Designing a nanobody against a DUF5615 domain-containing protein

This site on a DUF5615 domain-containing protein posed a mixed chemical problem. Helical glutamates lay near loop arginines, exposed backbone and nonpolar side chains, so a binder had to cover greasy surface without stripping water from polar groups and leaving them unpartnered.

The target sequence was: MKVLTVGDLGIRGADDEEVLEAAAGLRVPLLSLDVKDFSRLHVSWLNGRMAHFGIILVSTKSLRILGPGGVAARVVEVLGWYRGQTGWVHYV

The starting nanobody (VHH) was: QVQLQESGGGLVQAGGSLRLSCAVSGITDNYYFMYWYRQAPGKQRELVAIISNKGRTIYADSAKGRFTISRDNTKNTVYLQMDNLKPEDTAVYYCNANYDYGFYWGQGTQVTVSS

A model of the two together, with the target as the first chain:
Amino acid sequence: MKVLTVGDLGIRGADDEEVLEAAAGLRVPLLSLDVKDFSRLHVSWLNGRMAHFGIILVSTKSLRILGPGGVAARVVEVLGWYRGQTGWVHYV
Amino acid sequence: QVQLQESGGGLVQAGGSLRLSCAVSGITDNYYFMYWYRQAPGKQRELVAIISNKGRTIYADSAKGRFTISRDNTKNTVYLQMDNLKPEDTAVYYCNANYDYGFYWGQGTQVTVSS
């Protein structure tokens, strides 16, 4: 299963909601280090009764502790757990 | 029940235009996102355009500058205006609504662009 990052769109300057809208349209989870903003967007989307295919939020602390390889391994596990599900958020 | 019905597909010569419609029933407010997708024979379904409940639009690279997504909330209908059509635009076009914690698909409309 593929996840979307901001770089995958090739779009510079896209706001966070545009990124989440694109991930939902591509029907893939979104991976971001921007824990605060995407946590807020998730709640906003729940209140508007809209769905996405998942958001994986990686804190700066977790990235420091696990390193890029450790985060990647965790992401693979999370993608397996939520395969096909909508509306979830997972904090790494 | 949420139902989506696409219309407006057909046969058109390269360089021509078509306007697709997606009529939405079973939604009593305007809080839904609408997506247009297309699928050519033997290929994966791909996103074409997005319009949010607030009217914000996003286009795939293949659609930018040629296609325009719009919505008319008084008719509960979403449109895809396709201009300067090319043979590679030949596909079944599907609308999809993101609403009420779910995703709803129409049955599709065939667009065929002859050279």

All structures and binding effects described here were computed, not measured. Residues were numbered sequentially along each chain, not by an antibody scheme. Each variant was made from, and compared with, the best design so far, called the parent sequence.

The variant p.Asn53Pro altered a CDR2 asparagine that grazed target Met50. Its predicted effect on binding, judged against the parent sequence, was a large reduction. No reliable pose emerged. Proline may have restricted the loop's backbone, since so faint a contact explained little.

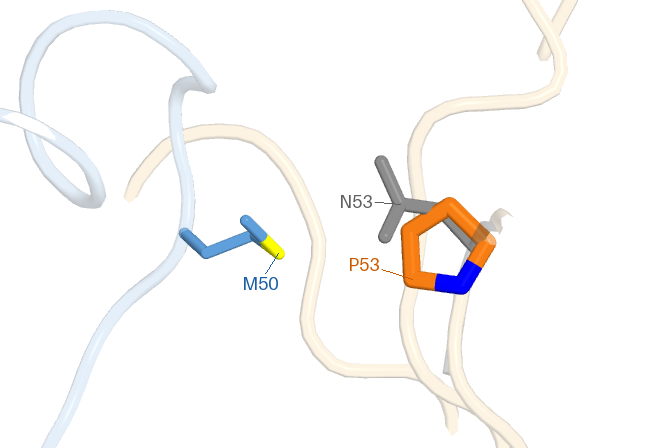
Binder p.Asn53Pro is laid onto the parent's pose near target Met50, with the old side chain gray, the new one orange and target residues blue. In every panel, a dashed line is a polar contact in that particular model; the text counts only contacts that most of the models share.

In p.Asn98Asp, the original CDR3 residue lay against target Met50 and Ala51 and hydrogen-bonded to the Ala51 backbone. Versus the parent sequence, the variant was predicted to bind far worse. It could not be placed confidently. Aspartate has asparagine's shape but lacks its side-chain donor, and probably brought an unpartnered charge into a snug site.

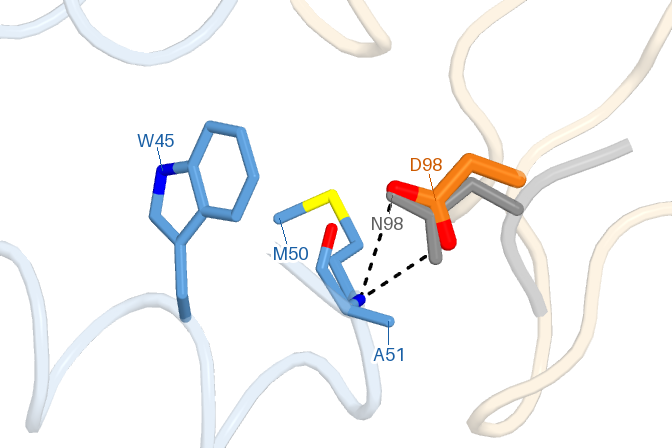
Binder p.Asn98Asp is shown with target Trp45, Met50 and Ala51.

The substitution p.Phe103Tyr added a hydroxyl to a CDR3 ring that rested on target Ala51 and Phe53. Modelling suggested that it greatly hindered recognition of the target. The binding mode became uncertain, perhaps because the hydroxyl lacked room or a partner.

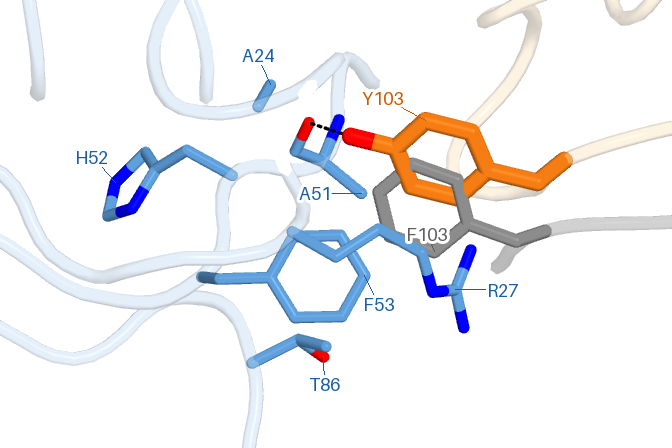
Binder p.Phe103Tyr is shown among target residues including Arg27, Ala51 and Phe53.

The variant p.Met34Val changed a CDR1 methionine with no persistent target contact. It was expected to leave the nanobody better able to bind, and became the parent sequence. Valine made no lasting contact either, so contacts did not explain the gain; its branched side chain may have steadied the local fold.

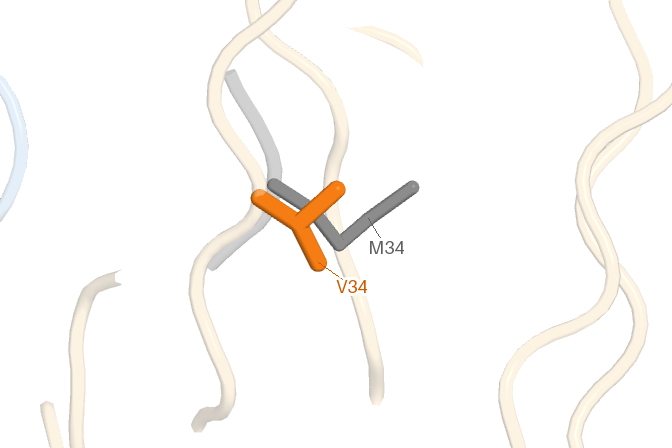
Binder p.Met34Val is shown with no target residue close enough to draw.

In p.Tyr101Phe, the CDR3 tyrosine had contacted target Leu46 and Arg49 and hydrogen-bonded to the backbone of each. What the substitution did to predicted binding was improve it, and it was carried forward. Phenylalanine kept the packing and the backbone-to-backbone bond with Arg49. The bond to Leu46 disappeared, as did a salt bridge from binder Lys54 to target Glu17. The hydroxyl may not have repaid the cost of shedding its water.

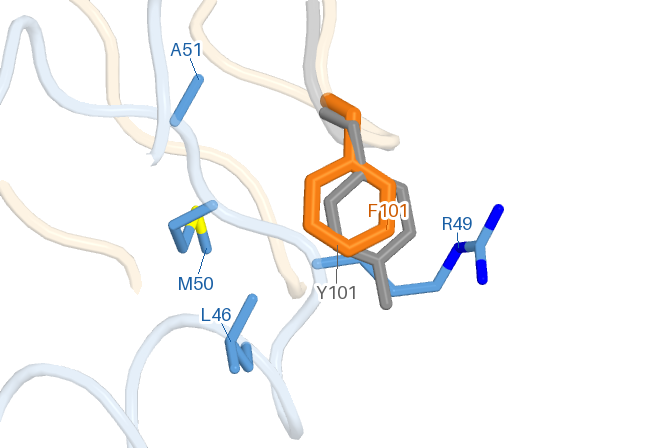
Binder p.Tyr101Phe is shown with target Leu46, Arg49, Met50 and Ala51.

The variant p.Tyr31Trp enlarged a CDR1 residue that brushed target Met50. Its computed affinity was lower than that of the parent sequence. Tryptophan found no stable contact, so the extra surface apparently went unused, although the cause of the loss was unclear.

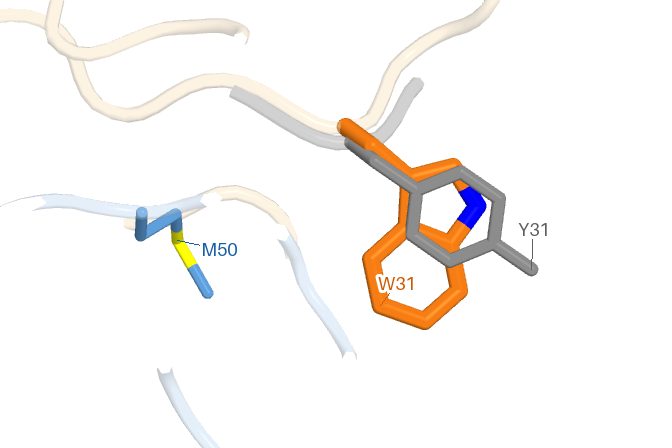
Binder p.Tyr31Trp is shown beside target Met50.

The substitution p.Asn53Pro recurred in the updated parent sequence, where the asparagine still only grazed target Met50. Its modelled effect on binding was a reduction. This time proline held the same marginal contact, again suggesting a cost in loop shape.

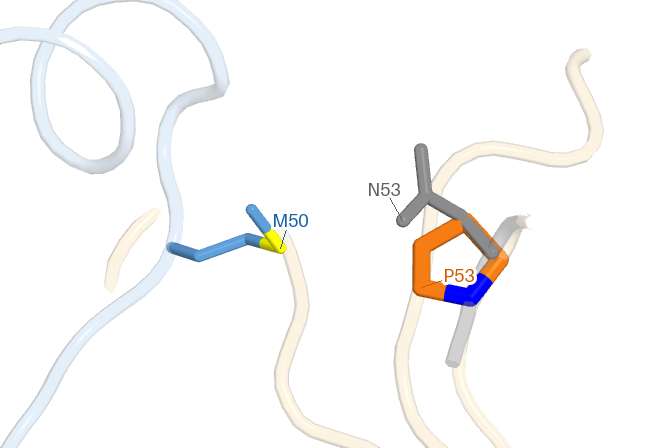
Binder p.Asn53Pro is shown beside target Met50.

The substitution p.Phe103Tyr also recurred, with the phenylalanine still seated on target Ala51 and Phe53. Versus the parent sequence, it was predicted to bind far worse. Again no dependable pose was found, consistent with a site that tolerated the hydroxyl poorly in either background.

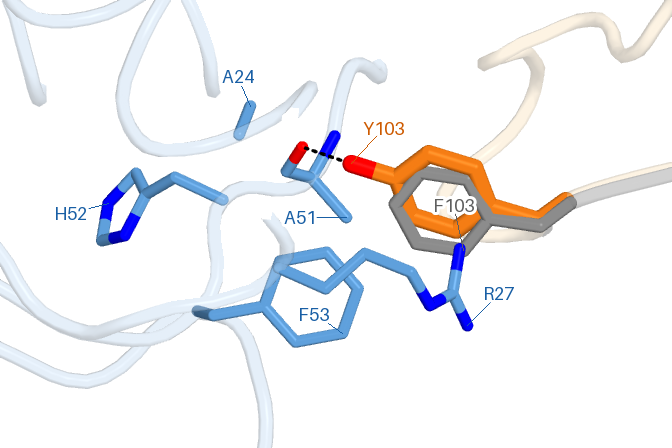
Binder p.Phe103Tyr is shown with target Ala24, Arg27, Ala51, His52 and Phe53.

The variant p.Asp100Tyr replaced a CDR3 aspartate that held target Arg49 through both a salt bridge and a backbone-to-backbone hydrogen bond. Modelling suggested that it severely hindered recognition. Tyrosine kept the backbone bond and lay against the arginine, but packing apparently could not replace the charge pair.

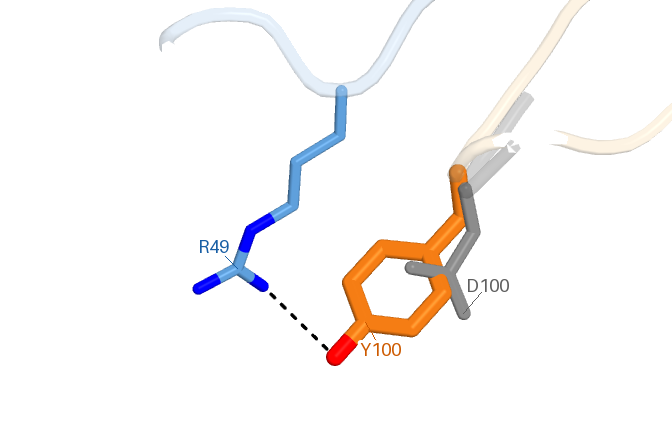
Binder p.Asp100Tyr is shown with target Arg49.

In p.Tyr99Pro, the parent's CDR3 tyrosine made only glancing contact with target Arg49. The variant was expected to be much less able to bind. It gave no trustworthy pose. Proline removes a backbone NH and limits rotation, which may have displaced the flanking binder residues Asn98 and Asp100.

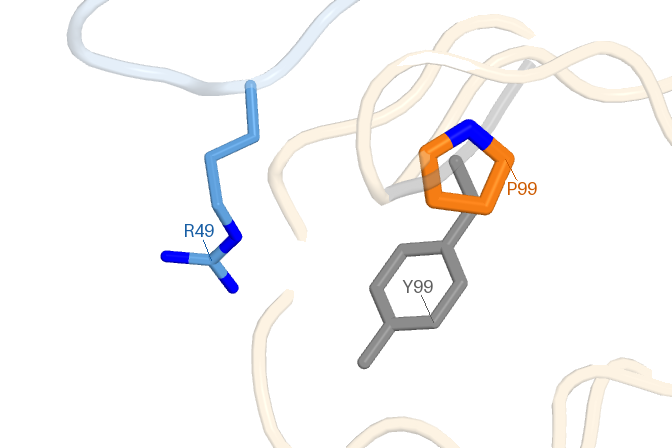
Binder p.Tyr99Pro is shown with target Arg49.

The substitution p.Ile58Tyr changed a CDR2 isoleucine nestled against target Glu18 and Glu21. What it did to computed binding was reduce it. Tyrosine lost both contacts and merely skimmed target Leu9, suggesting that the longer ring did not fit where isoleucine had.

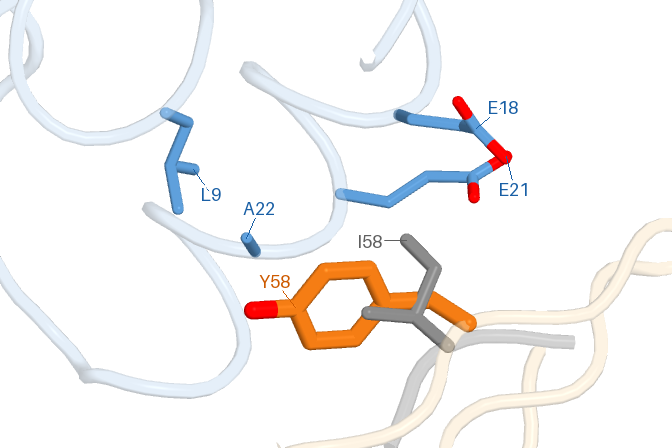
Binder p.Ile58Tyr is shown with target Leu9, Glu18, Glu21 and Ala22.

The variant p.Phe33Ser removed a CDR1 ring that contacted target Glu21, Trp45 and Met50. Its predicted affinity was far higher, and it became the parent sequence. Serine hydrogen-bonded to target Glu21, which also gained a hydrogen bond from binder Tyr35 and packing from binder Ile50 and Ser52. The ring had probably crowded the glutamate and kept these partners from it.

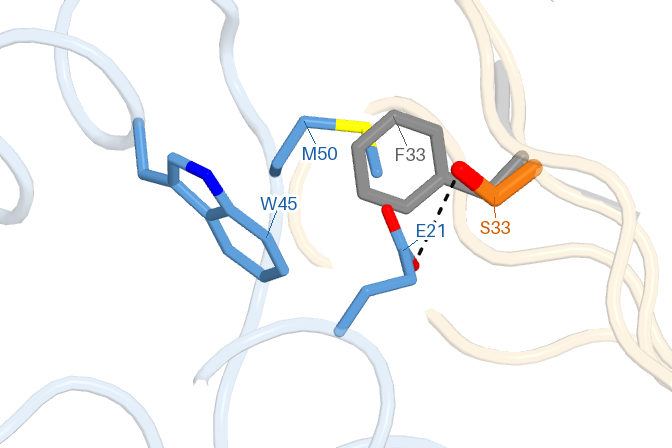
Binder p.Phe33Ser is shown with target Glu21, Trp45 and Met50.

In p.Gly55Asp, the CDR2 glycine had no sustained contact with the target. The predicted effect on binding was about neutral, and the parent sequence was retained. Aspartate likewise made none, so its charge probably stayed in solvent.

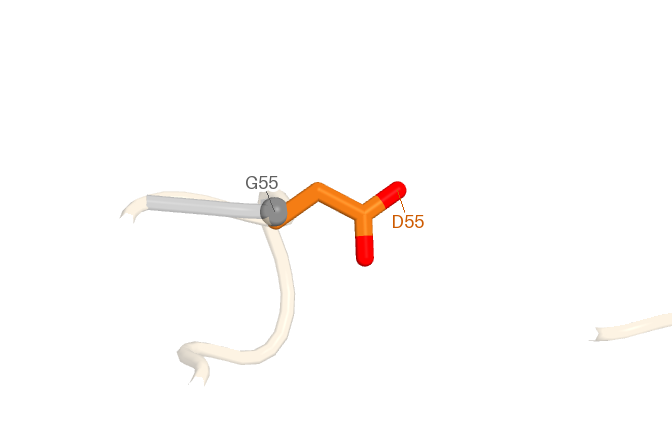
Binder p.Gly55Asp is shown with no target residue within drawing range.

The substitution p.Ser33Ala removed the hydroxyl from the serine bonded to target Glu21. The variant was predicted to bind about as well as the parent sequence, which kept serine. Alanine only brushed target Met50, and Glu21 also lost its bond from binder Tyr35 and its packing with binder Ile50. However, binder Arg56 formed a salt bridge to Glu21, and binder Tyr37 met target Arg27. Small size therefore seemed to matter more at position 33 than serine's hydrogen bond.

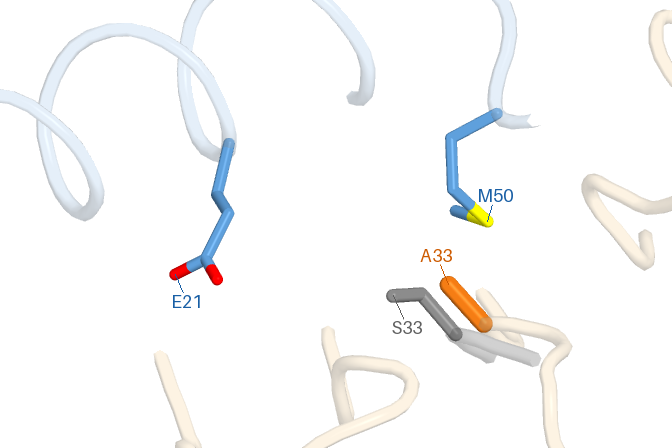
Binder p.Ser33Ala is shown with target Glu21 and Met50.

The variant p.Asn98Tyr replaced the asparagine that touched target Met50 and Ala51 and bonded to the latter's backbone. Modelling suggested that it greatly hindered recognition. The nanobody adopted a different pose, with tyrosine against target Glu21 and Met50 and the backbone bond gone. Together with the aspartate variant, this implied a need for a compact, neutral hydrogen-bonding group.

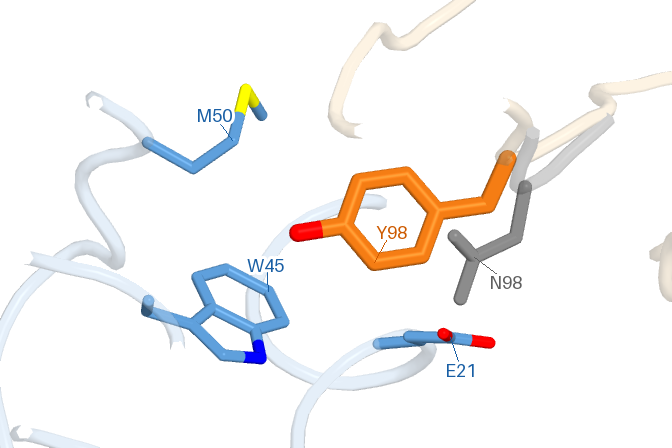
Binder p.Asn98Tyr is shown near target Glu21, Trp45 and Met50, with the parent laid onto the new pose.

In p.Ile50Glu, the CDR2 isoleucine had rested against target Glu21. The variant was expected to be less able to bind. Glutamate only grazed target Glu21, Ala22 and Gly25. Binder Ser33 and Tyr35 lost their bonds to Glu21, and binder Lys54 its packing with target Glu17. New contacts, including a salt bridge from binder Arg56 to Glu21, did not compensate. Repulsion between the two carboxylates was a likely cause.

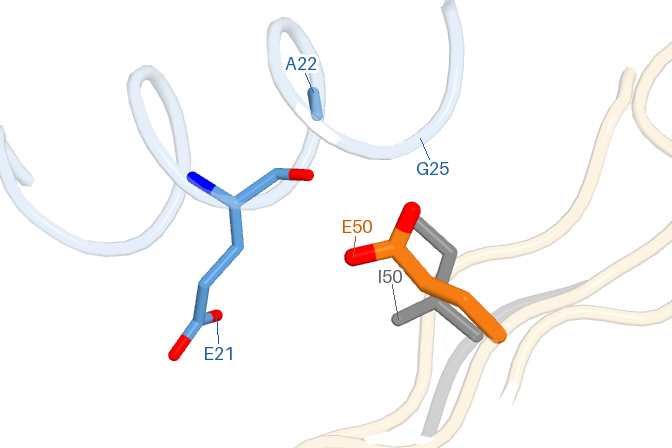
Binder p.Ile50Glu is shown with target Glu21, Ala22 and Gly25.

The best design overall was p.Phe33Ser + p.Met34Val + p.Tyr101Phe, predicted to bind far better than the start through a confidently modelled interface.

Its sequence was: QVQLQESGGGLVQAGGSLRLSCAVSGITDNYYSVYWYRQAPGKQRELVAIISNKGRTIYADSAKGRFTISRDNTKNTVYLQMDNLKPEDTAVYYCNANYDFGFYWGQGTQVTVSS

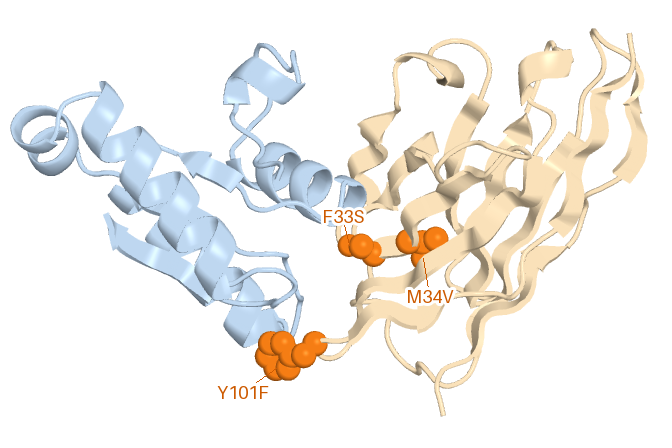
The whole complex is shown with the target pale blue, the binder pale orange and side chains that differ from the start as orange spheres.

In CDR3, the predictions favored a neutral amide at binder position 98 for the backbone of target Ala51, an acid at 100 for target Arg49, and phenylalanine over tyrosine at 101 and 103, against target Leu46 and Arg49 and target Ala51 and Phe53, respectively.

Around target Glu21, they favored serine or alanine at binder position 33 and isoleucine at 50 and 58, with binder Tyr35 supplying a hydrogen bond and Val34 apparently helping indirectly. In the final model, binder Lys54 paired with target Glu17 and binder Arg56 with target Asp15 and Glu18, while framework Tyr37 and Leu47 covered target Gly25, although no variant tested these four residues or Tyr35.

The predictions disfavored proline at binder positions 53 and 99, acids at 50 and 98, tryptophan at 31, and the aromatic rings examined at 33, 58, 98 and 100. Overall, they favored leaving the target's charged groups both room and partners over simply adding contact surface.